Biochemist: What are the two sequences?

Structural biologist: The target is a DUF3842 family protein from Clostridia, possibly just one domain of it: MLIAVIDGQGGGIGKSLVELLKESLGDKHTIIALGTNPLATSLMLKAGADMGASGENAIVVNAPKADIIVGSIGIIAADAMLGEVTPAMARAVAASSAEKVLIPINRCGITVAGVVDEPLPYYINNAVETIKRIVEQDGL

The starting design is a 92-residue minibinder: HRKLSKKQFKEVVEEDVKDFAEKLAKMSPEEREKMYDRYEGFFELAETKKDFEFVVKELKKEHKARGVDVDVDAIAKEFKKEFGGKLTEEDN

This is the structural model for those sequences.
């Protein structure tokens, strides 16, 4: 499967996701790092992503190709991350046929009903476990 | 895992620090306080002591050029405690 990890700002969430995905899945699946900025992409590549690209066109072109998209819930919200997530980026991610595995961090006024406040590592681990279940289900 | 070349490292830092400083210049003080992750990412990308000092130099240059009143030396001191043990003396 092709797993797209999308992040911006300082790249910390994306870095942690890539690290845990490589640890959990090994080389069985391809991880593409898609940063809204070059710093985020570079950190995800350093964390073990198989390939990476930065910017609006990179996300617009590659989001439709992914089987799974993972990142903060902000990656489907226009103007999230203090404007780093452009409307075109958010549209391309949301409209993709990929399964979206989204971390519900409370930025830009997004509250997900029924989600209990947890430390970020909890959500990162949960996202990786969710992806592991998805890829293992397909491998049946 | 993929290691950046020295050229790639310098290009990423120069481009992204400039963009970051341009955005900071338009932010309120409250918004600037939320940018801890950006500073952390820059210093985390550094692998050598020279890389770390290059990040400090670029941040100071671009902040000064845009009148961004942020104490980069204080920020660098904080991240030197966090990442300094991972830094090598020279480029590998």
């Amino acid at each position: 499967m092709l797993i797209a990890v999308i992040d911006g700002q300082g790249g910390g969430i994306g870095k942690s996701l890539v690290e845990l995905l490589k640890e959990s899945l090994g080389d069985k699946h391809t991880i593409i790092a898609l940063g809204t900025n070059p710093l985020a992409t570079s950190l995800m590549l350093k964390a073990g992503a198989d390939m990476g690209a930065s910017g609006e066109n990179a996300i617009v072109v590659n989001a439709p190709k992914a089987d799974i998209i993972v990142g903060s819930i902000g990656i489907i919200a226009a103007d999230a991350m203090l404007g780093e997530v452009t409307p075109a980026m958010a549209r391309a991610v949301a409209a993709s046929s990929a399964e979206k595995v989204l971390i519900p961090i409370n930025r830009c006024g997004i509250t997900v009903a029924g989600v209990v406040d947890e430390p970020l590592p909890y959500y990162i681990n949960n996202a990786v476990e969710t992806i592991k279940r998805i890829v293992e289900q397909d491998g049946l | 895992h993929r290691k950046l070349s020295k050229k790639q490292f310098k290009e990423v830092v120069e481009e992204d620090v400039k963009d970051f400083a341009e955005k900071l210049a338009k932010m309120s003080p409250e918004e600037r306080e939320k940018m801890y992750d950006r500073y952390e990412g820059f210093f985390e990308l550094a692998e050598t002591k020279k890389d770390f000092e290059f990040v400090v130099k670029e941040l100071k240059k671009e902040h000064k050029a845009r009148g961004v009143d942020v104490d980069v030396d204080a920020i660098a001191k904080e991240f030197k405690k966090e990442f300094g043990g991972k830094l090598t003396e020279e480029d590998n």

The structures are computed, and every binding outcome is a prediction drawn from a modeled interface, not a measurement.

Biochemist: Where does the binder sit?

Structural biologist: Its first two helices and nearby loops cover a helical stretch of the target containing Pro38, Leu39, Ser42, Leu43, Leu45 and Lys46. Around this lie the target's Lys15 and loop residues including Gln9, Gly10, Asp50, Leu82, Glu84 and Arg107. Each mutant is compared with the template, the best binder so far, initially the starting design.

Biochemist: What does Asp37Thr + Phe42Pro + Glu44Leu + Glu47Leu do?

Structural biologist: It is predicted to bind far worse, with no reliable pose. The replaced acids formed salt bridges with target Arg107, Lys15 and Lys46, and Phe42 lay against target Leu39. Proline may also disrupt helix 2, but the causes can't be separated.

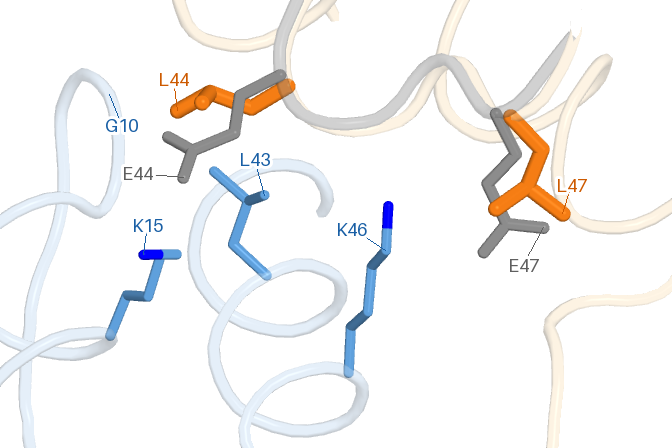
Glu44Leu and Glu47Leu overlaid on the template's pose near target Lys15, Leu43 and Lys46, with old side chains gray, new ones orange and target residues blue. Here and below, any dashes link polar atoms that lie close in one sampled model; the description keeps to bonds found in a majority of the models.

Biochemist: And Glu31Tyr + Leu45Ser?

Structural biologist: These are expected to hurt badly, and the placement becomes uncertain. Binder Glu31 only grazed target Leu82, whereas binder Leu45 nestled among target Leu39, Ser42 and Leu43. Small, polar serine probably cannot fill that largely hydrophobic patch.

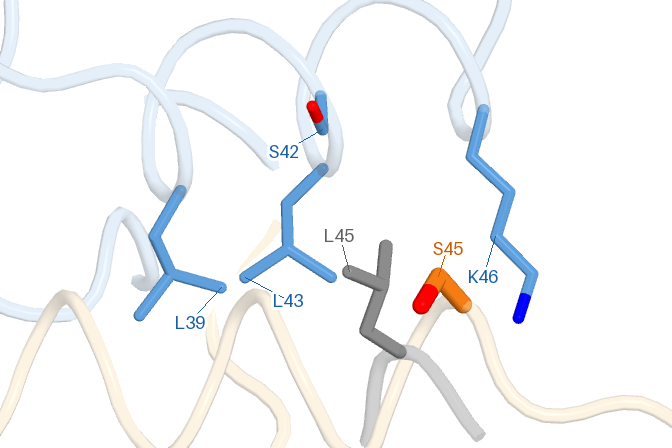
Leu45Ser overlaid on the template's pose beside target Leu39, Ser42, Leu43 and Lys46.

Biochemist: How about Asp16Thr + Glu47Asp?

Structural biologist: This mutant is predicted to bind far better and becomes the template. In helix 1, Asp16 touched target Leu39, while Thr16 reaches Pro38 too, plausibly suiting those nonpolar neighbors better than a charge. Binder Asp47 keeps the salt bridge to target Lys46, and binder Lys23 gains one to target Glu84.

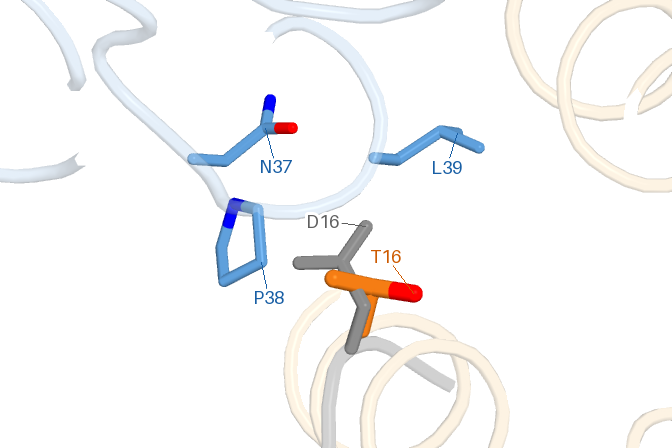
Asp16Thr with target Asn37, Pro38 and Leu39.

Biochemist: What about Thr16Ser + Asp37Ser + Phe42Tyr + Phe83Tyr?

Structural biologist: The set is expected to hurt. Lacking threonine's methyl, Ser16 leaves target Pro38 and hardly reaches Leu39, which may outweigh Ser37's new hydrogen bond to the target's Gly10 backbone. Tyr42 still meets target Leu39, and position 83 stays off the interface.

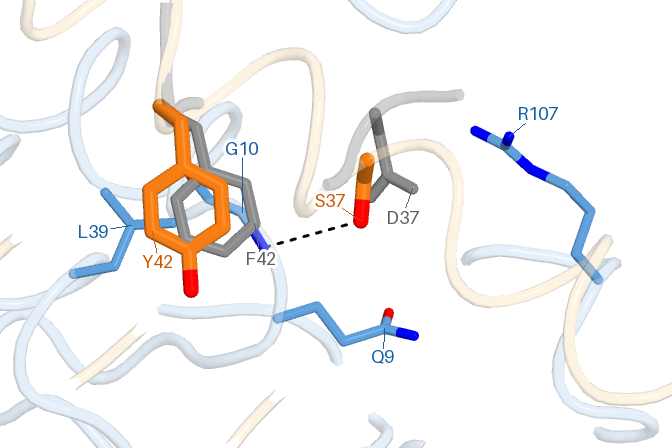
Asp37Ser and Phe42Tyr with target Gln9, Gly10, Leu39 and Arg107.

Biochemist: Tyr36Thr + Glu53Asp?

Structural biologist: Predicted binding is about the same, so the template stays. These positions, in helices 2 and 3, make no lasting target contact before or after. Binder Lys23 loses its salt bridge at no evident cost.

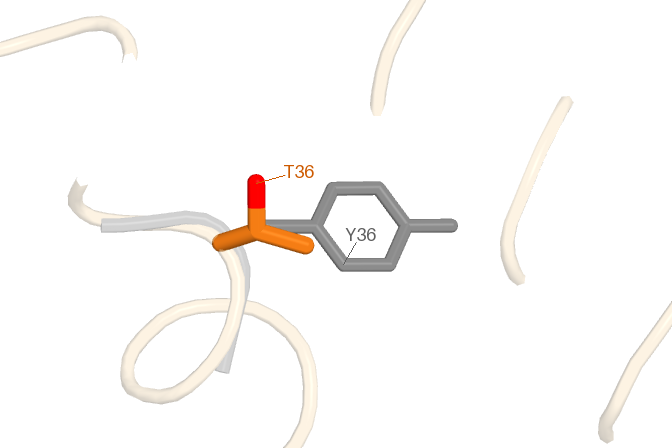
Tyr36Thr, with no target residue close enough to draw.

Biochemist: What happens with Arg2Leu + Lys23Tyr?

Structural biologist: The pair is predicted to bind worse. Arg2, in the N-terminal loop, rested on target Leu45 and hydrogen-bonded to the Asp50 backbone; leucine only skims them. Tyr23 cannot form lysine's salt bridge with target Glu84. Either loss could contribute.

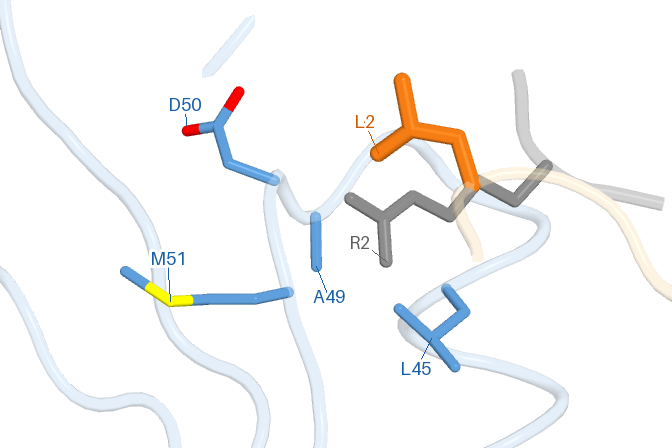
Arg2Leu with target Leu45, Ala49, Asp50 and Met51.

Biochemist: And Arg2Phe + Val12His + Thr16Leu + Phe42Ser?

Structural biologist: Together they are expected to hurt greatly. Phe2 retains target Leu45, and Leu16 retains Pro38 and Leu39. However, His12 trades valine's contact with target Pro38 for a hydrogen bond to Ser42, the binder's new serine scarcely reaches target Leu39, and binder Glu44 loses its packing. Weaker nonpolar contact is a plausible cause.

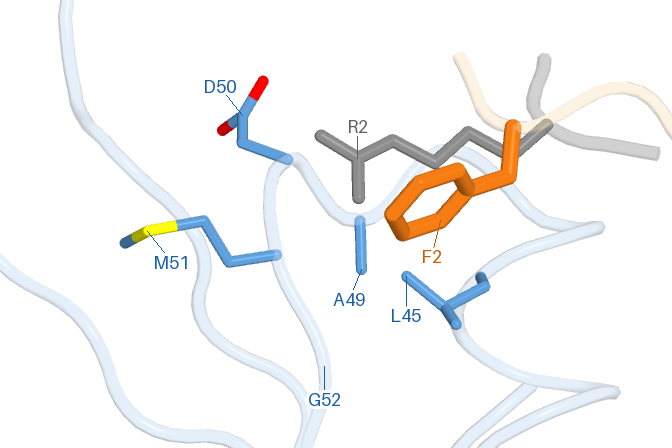
Arg2Phe with target Leu45, Ala49, Asp50 and Met51.

Biochemist: What does Glu15Lys + Asp47Glu do?

Structural biologist: It leaves predicted binding essentially unchanged and isn't kept. The binder's new lysine settles against target Pro38, while Glu47 touches target Lys46 without the salt bridge. Tolerating this reversal hints that Thr16 drove the earlier gain, though neither mutation was isolated.

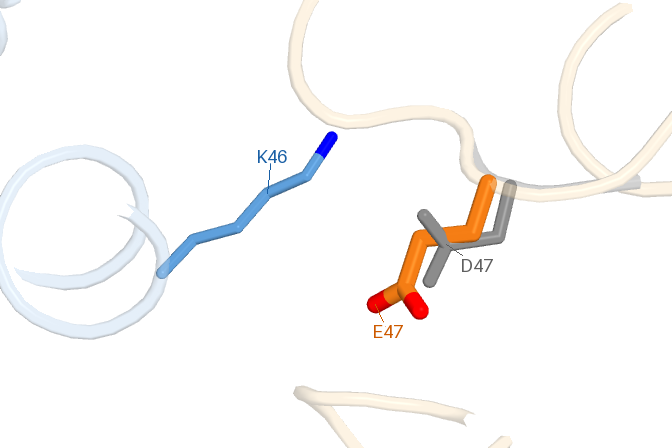
Asp47Glu with target Lys46.

Biochemist: How about Phe42Leu + Lys86Glu?

Structural biologist: These are expected to help, and this becomes the template. Leu42 makes less contact with target Leu39 than phenylalanine did, and position 86 has no stable contact. Elsewhere, binder Lys34 gains target Leu82 and binder Asp37 hydrogen-bonds to the target's Gly10 backbone, while some packing on Pro38 and Leu39 fades. Perhaps the smaller side chain lets helix 2 resettle.

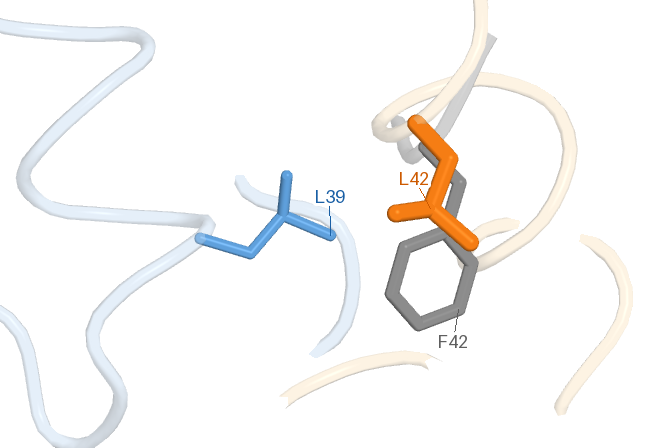
Phe42Leu with target Leu39.

Biochemist: His1Ala + Thr16Val?

Structural biologist: No real change in binding is predicted, so the template stands. Ala1 gives up histidine's hydrogen bond to the target's Gly48 backbone. Val16, shaped like threonine, covers target Pro38 as well as Leu39, suggesting the hydroxyl is dispensable.

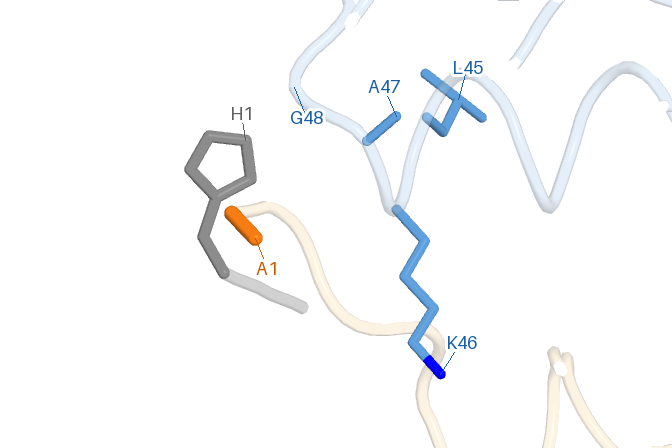
His1Ala with target Leu45, Lys46, Ala47 and Gly48.

Biochemist: What about Val12Tyr + Thr16Met + Lys34Phe + Met35Phe?

Structural biologist: This mutant is predicted to bind much worse and has no dependable pose. Val12 and Thr16 sat against target Pro38 and Leu39, with Lys34 and, loosely, Met35 at target Leu82. Bulkier replacements may crowd both patches.

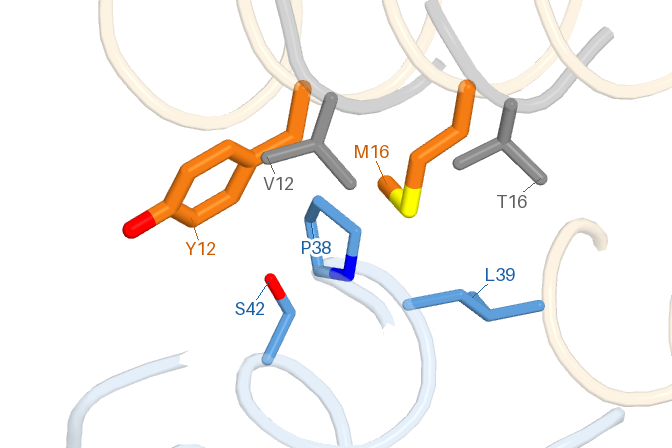
Thr16Met and Val12Tyr with target Pro38, Leu39 and Ser42.

Biochemist: And His1Trp + Arg38Leu?

Structural biologist: They are expected to hurt severely. Trp1 finds no lasting contact. In helix 2, Leu38 lies against target Gln9 and Gly10 but cannot replace arginine's salt bridge to Glu84. Since losing His1 was tolerated before, the missing charge is the likelier cause.

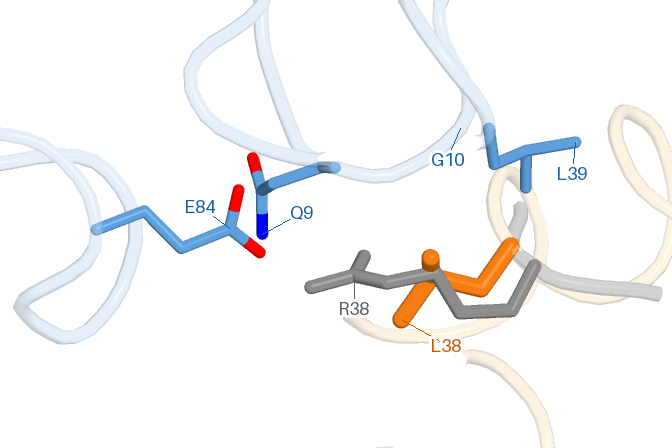
Arg38Leu with target Gln9, Gly10, Leu39 and Glu84.

Biochemist: What happens with Lys3Tyr + Glu44Arg?

Structural biologist: Predicted binding holds about level, and neither is kept. Position 3 remains out of contact. Arg44 replaces glutamate's salt bridge to target Lys15 with a like charge and loses Leu43, but retains the backbone hydrogen bond to target Lys46. The contacts don't explain why this costs so little.

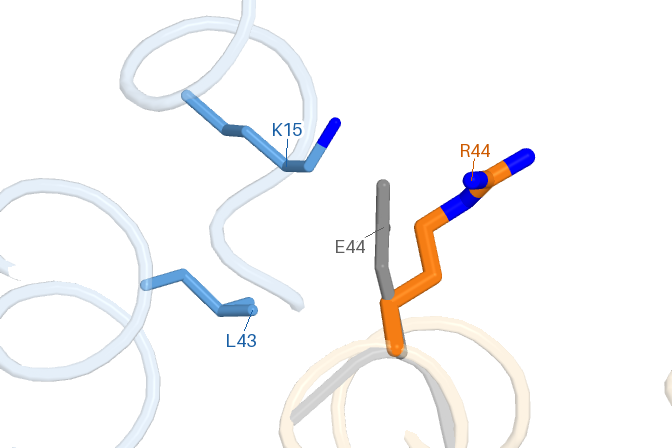
Glu44Arg with target Lys15 and Leu43.

Biochemist: Lys3Arg + Glu15Val + Arg38Lys + Glu44Asp?

Structural biologist: The combination is predicted to bind better and becomes the template. Arg3 stays out of contact, and Val15 only brushes target Pro38. Lys38 and Asp44 preserve the salt bridges to target Glu84 and Lys15 with more compact side chains, while binder Met35 gains packing on target Leu82. The fit may be closer, but no single mutation can be credited.

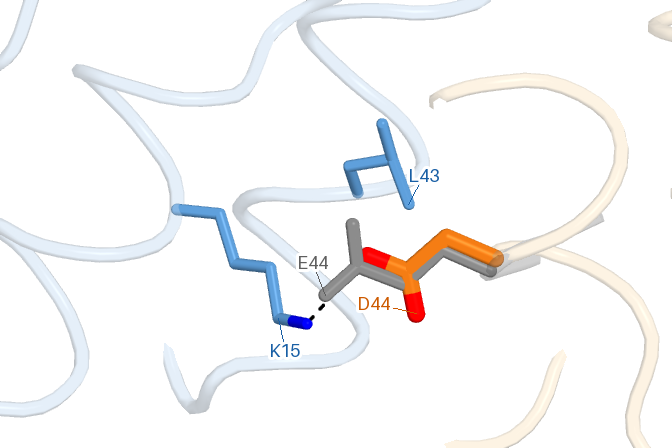
Glu44Asp with target Lys15 and Leu43.

Biochemist: How about Arg2Phe + Val15Ile?

Structural biologist: These are expected neither to help nor to hurt, so the template remains. Phe2 still covers target Leu45 without arginine's hydrogen bond to Asp50, suggesting that packing matters more here. Ile15 makes no persistent contact.

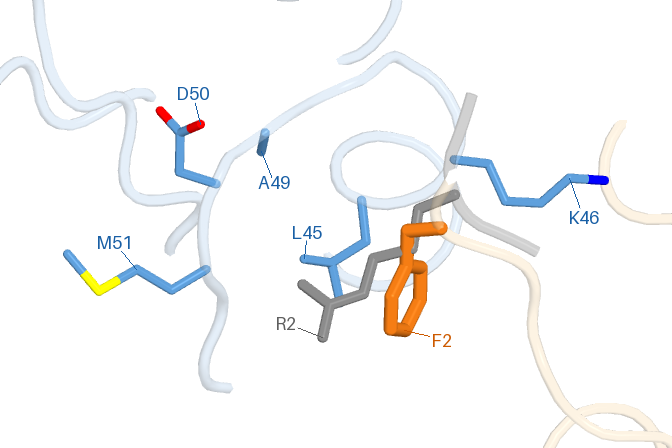
Arg2Phe with target Leu45, Lys46, Ala49, Asp50 and Met51.

Biochemist: And Met27Val + Asp37Leu?

Structural biologist: This pair is predicted to bind worse. Val27, in a loop, loses methionine's faint touch on target Leu82. Leu37 shifts to target Gln9, and its side chain cannot make aspartate's hydrogen bond to the Gly10 backbone, probably the greater loss.

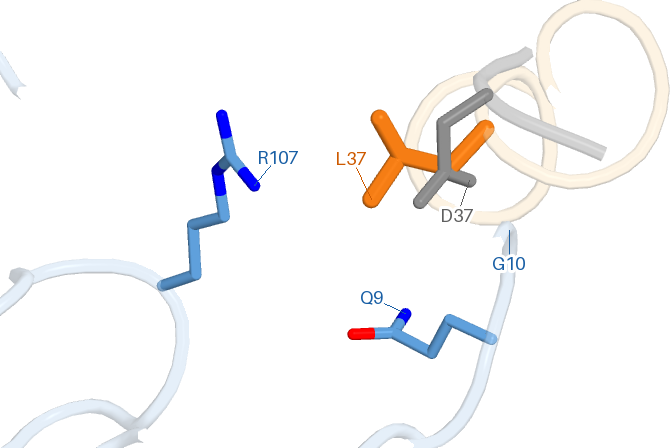
Asp37Leu with target Gln9, Gly10 and Arg107.

Biochemist: What does Asp44Gln + Leu45His do?

Structural biologist: It is expected to hurt a great deal. Gln44 largely withdraws from target Lys15, Leu43 and Lys46. His45 keeps leucine's neighbors and adds a hydrogen bond to target Ser42, but a polar ring may sit poorly between the target's leucines. Binder Lys34 and Asp37 also lose target Leu82 and Gly10.

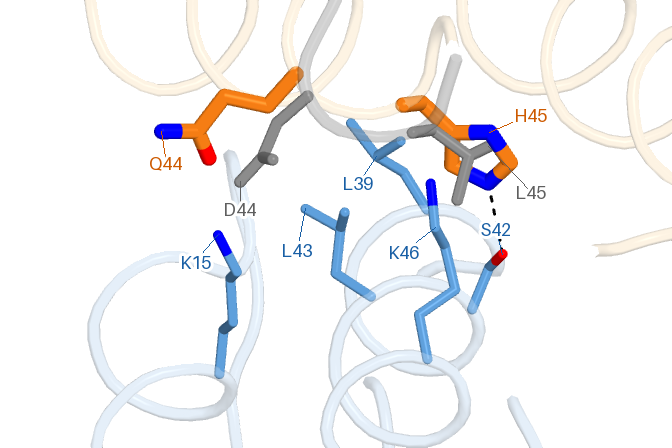
Leu45His and Asp44Gln with target Lys15, Leu39, Ser42, Leu43 and Lys46.

Biochemist: What about Val12Pro + Lys23Arg + Lys34Glu + Asp47Asn?

Structural biologist: Far worse binding is predicted, without a trustworthy pose. Proline could distort helix 1 where Val12 met target Pro38. Glu34 puts an acid near target Glu84 where lysine lay on Leu82, and Asn47 lacks the charge that paired with target Lys46. Lys23 had little contact to lose.

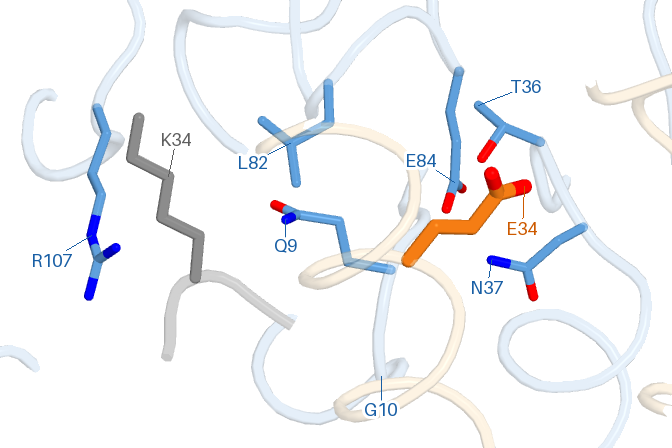
Lys34Glu overlaid on the template's pose near target Leu82, Glu84 and Arg107.

Biochemist: And Lys38Arg + Leu42Phe + Phe54Tyr + Val68Ile?

Structural biologist: This mutant is predicted to bind far worse. Arg38 keeps target Glu84 and adds a hydrogen bond to the Gln9 backbone, and Phe42 regains target Leu39. Positions 54 and 68 remain off the interface. Binder Lys34 and Asp37 lose their packing on target Leu82 and Gly10, consistent with bulkier residues displacing helix 2, though that hardly explains so large a drop.

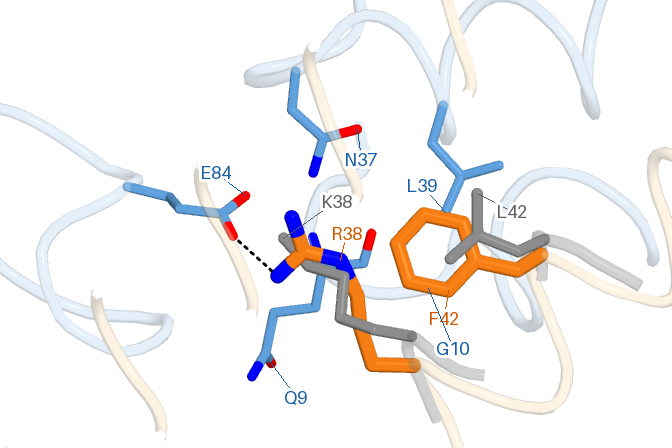
Lys38Arg and Leu42Phe with target Gln9, Gly10, Leu39 and Glu84.

Biochemist: Which design comes out best?

Structural biologist: The one carrying Lys3Arg + Glu15Val + Asp16Thr + Arg38Lys + Phe42Leu + Glu44Asp + Glu47Asp + Lys86Glu. It has a confidently modeled interface and is predicted to bind far better than the start: HRRLSKKQFKEVVEVTVKDFAEKLAKMSPEEREKMYDKYEGLFDLADTKKDFEFVVKELKKEHKARGVDVDVDAIAKEFKKEFGGELTEEDN

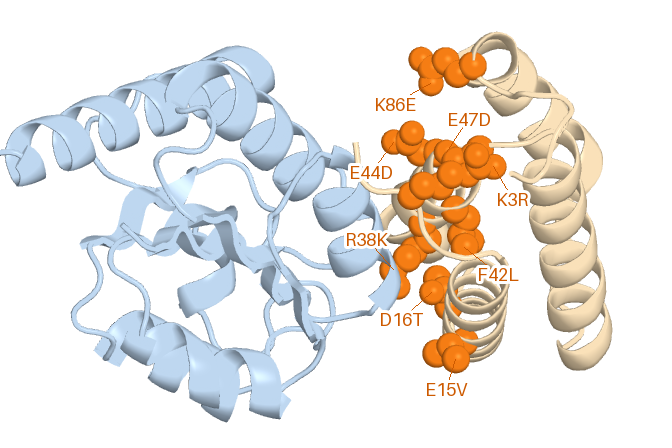
The final complex, target pale blue and binder pale orange, with side chains that differ from the start as orange spheres.

Biochemist: So what does this target want from a binder?

Structural biologist: The predictions favor compact, largely nonpolar contacts at the center: binder Val12 and threonine or valine at 16 against target Pro38 and Leu39, and binder Leu45 beside target Leu39, Ser42 and Leu43. Binder position 42 seems to do better with leucine than phenylalanine.

Around that center, they favor binder Lys38 paired with target Glu84, Asp37 at the target's Gly10 backbone, and Lys34 and Met35 on target Leu82. Arginine or phenylalanine at binder position 2 can cover target Leu45. Binder Asp44 and Asp47 complement target Lys15 and Lys46, although those salt bridges appear individually dispensable.

The predictions disfavor prolines in the contacting helices, polar replacements for binder Leu45, bulky residues at 12 and 16, and leucine at 37 or 38. Since the mutations came in groups, each preference remains an inference.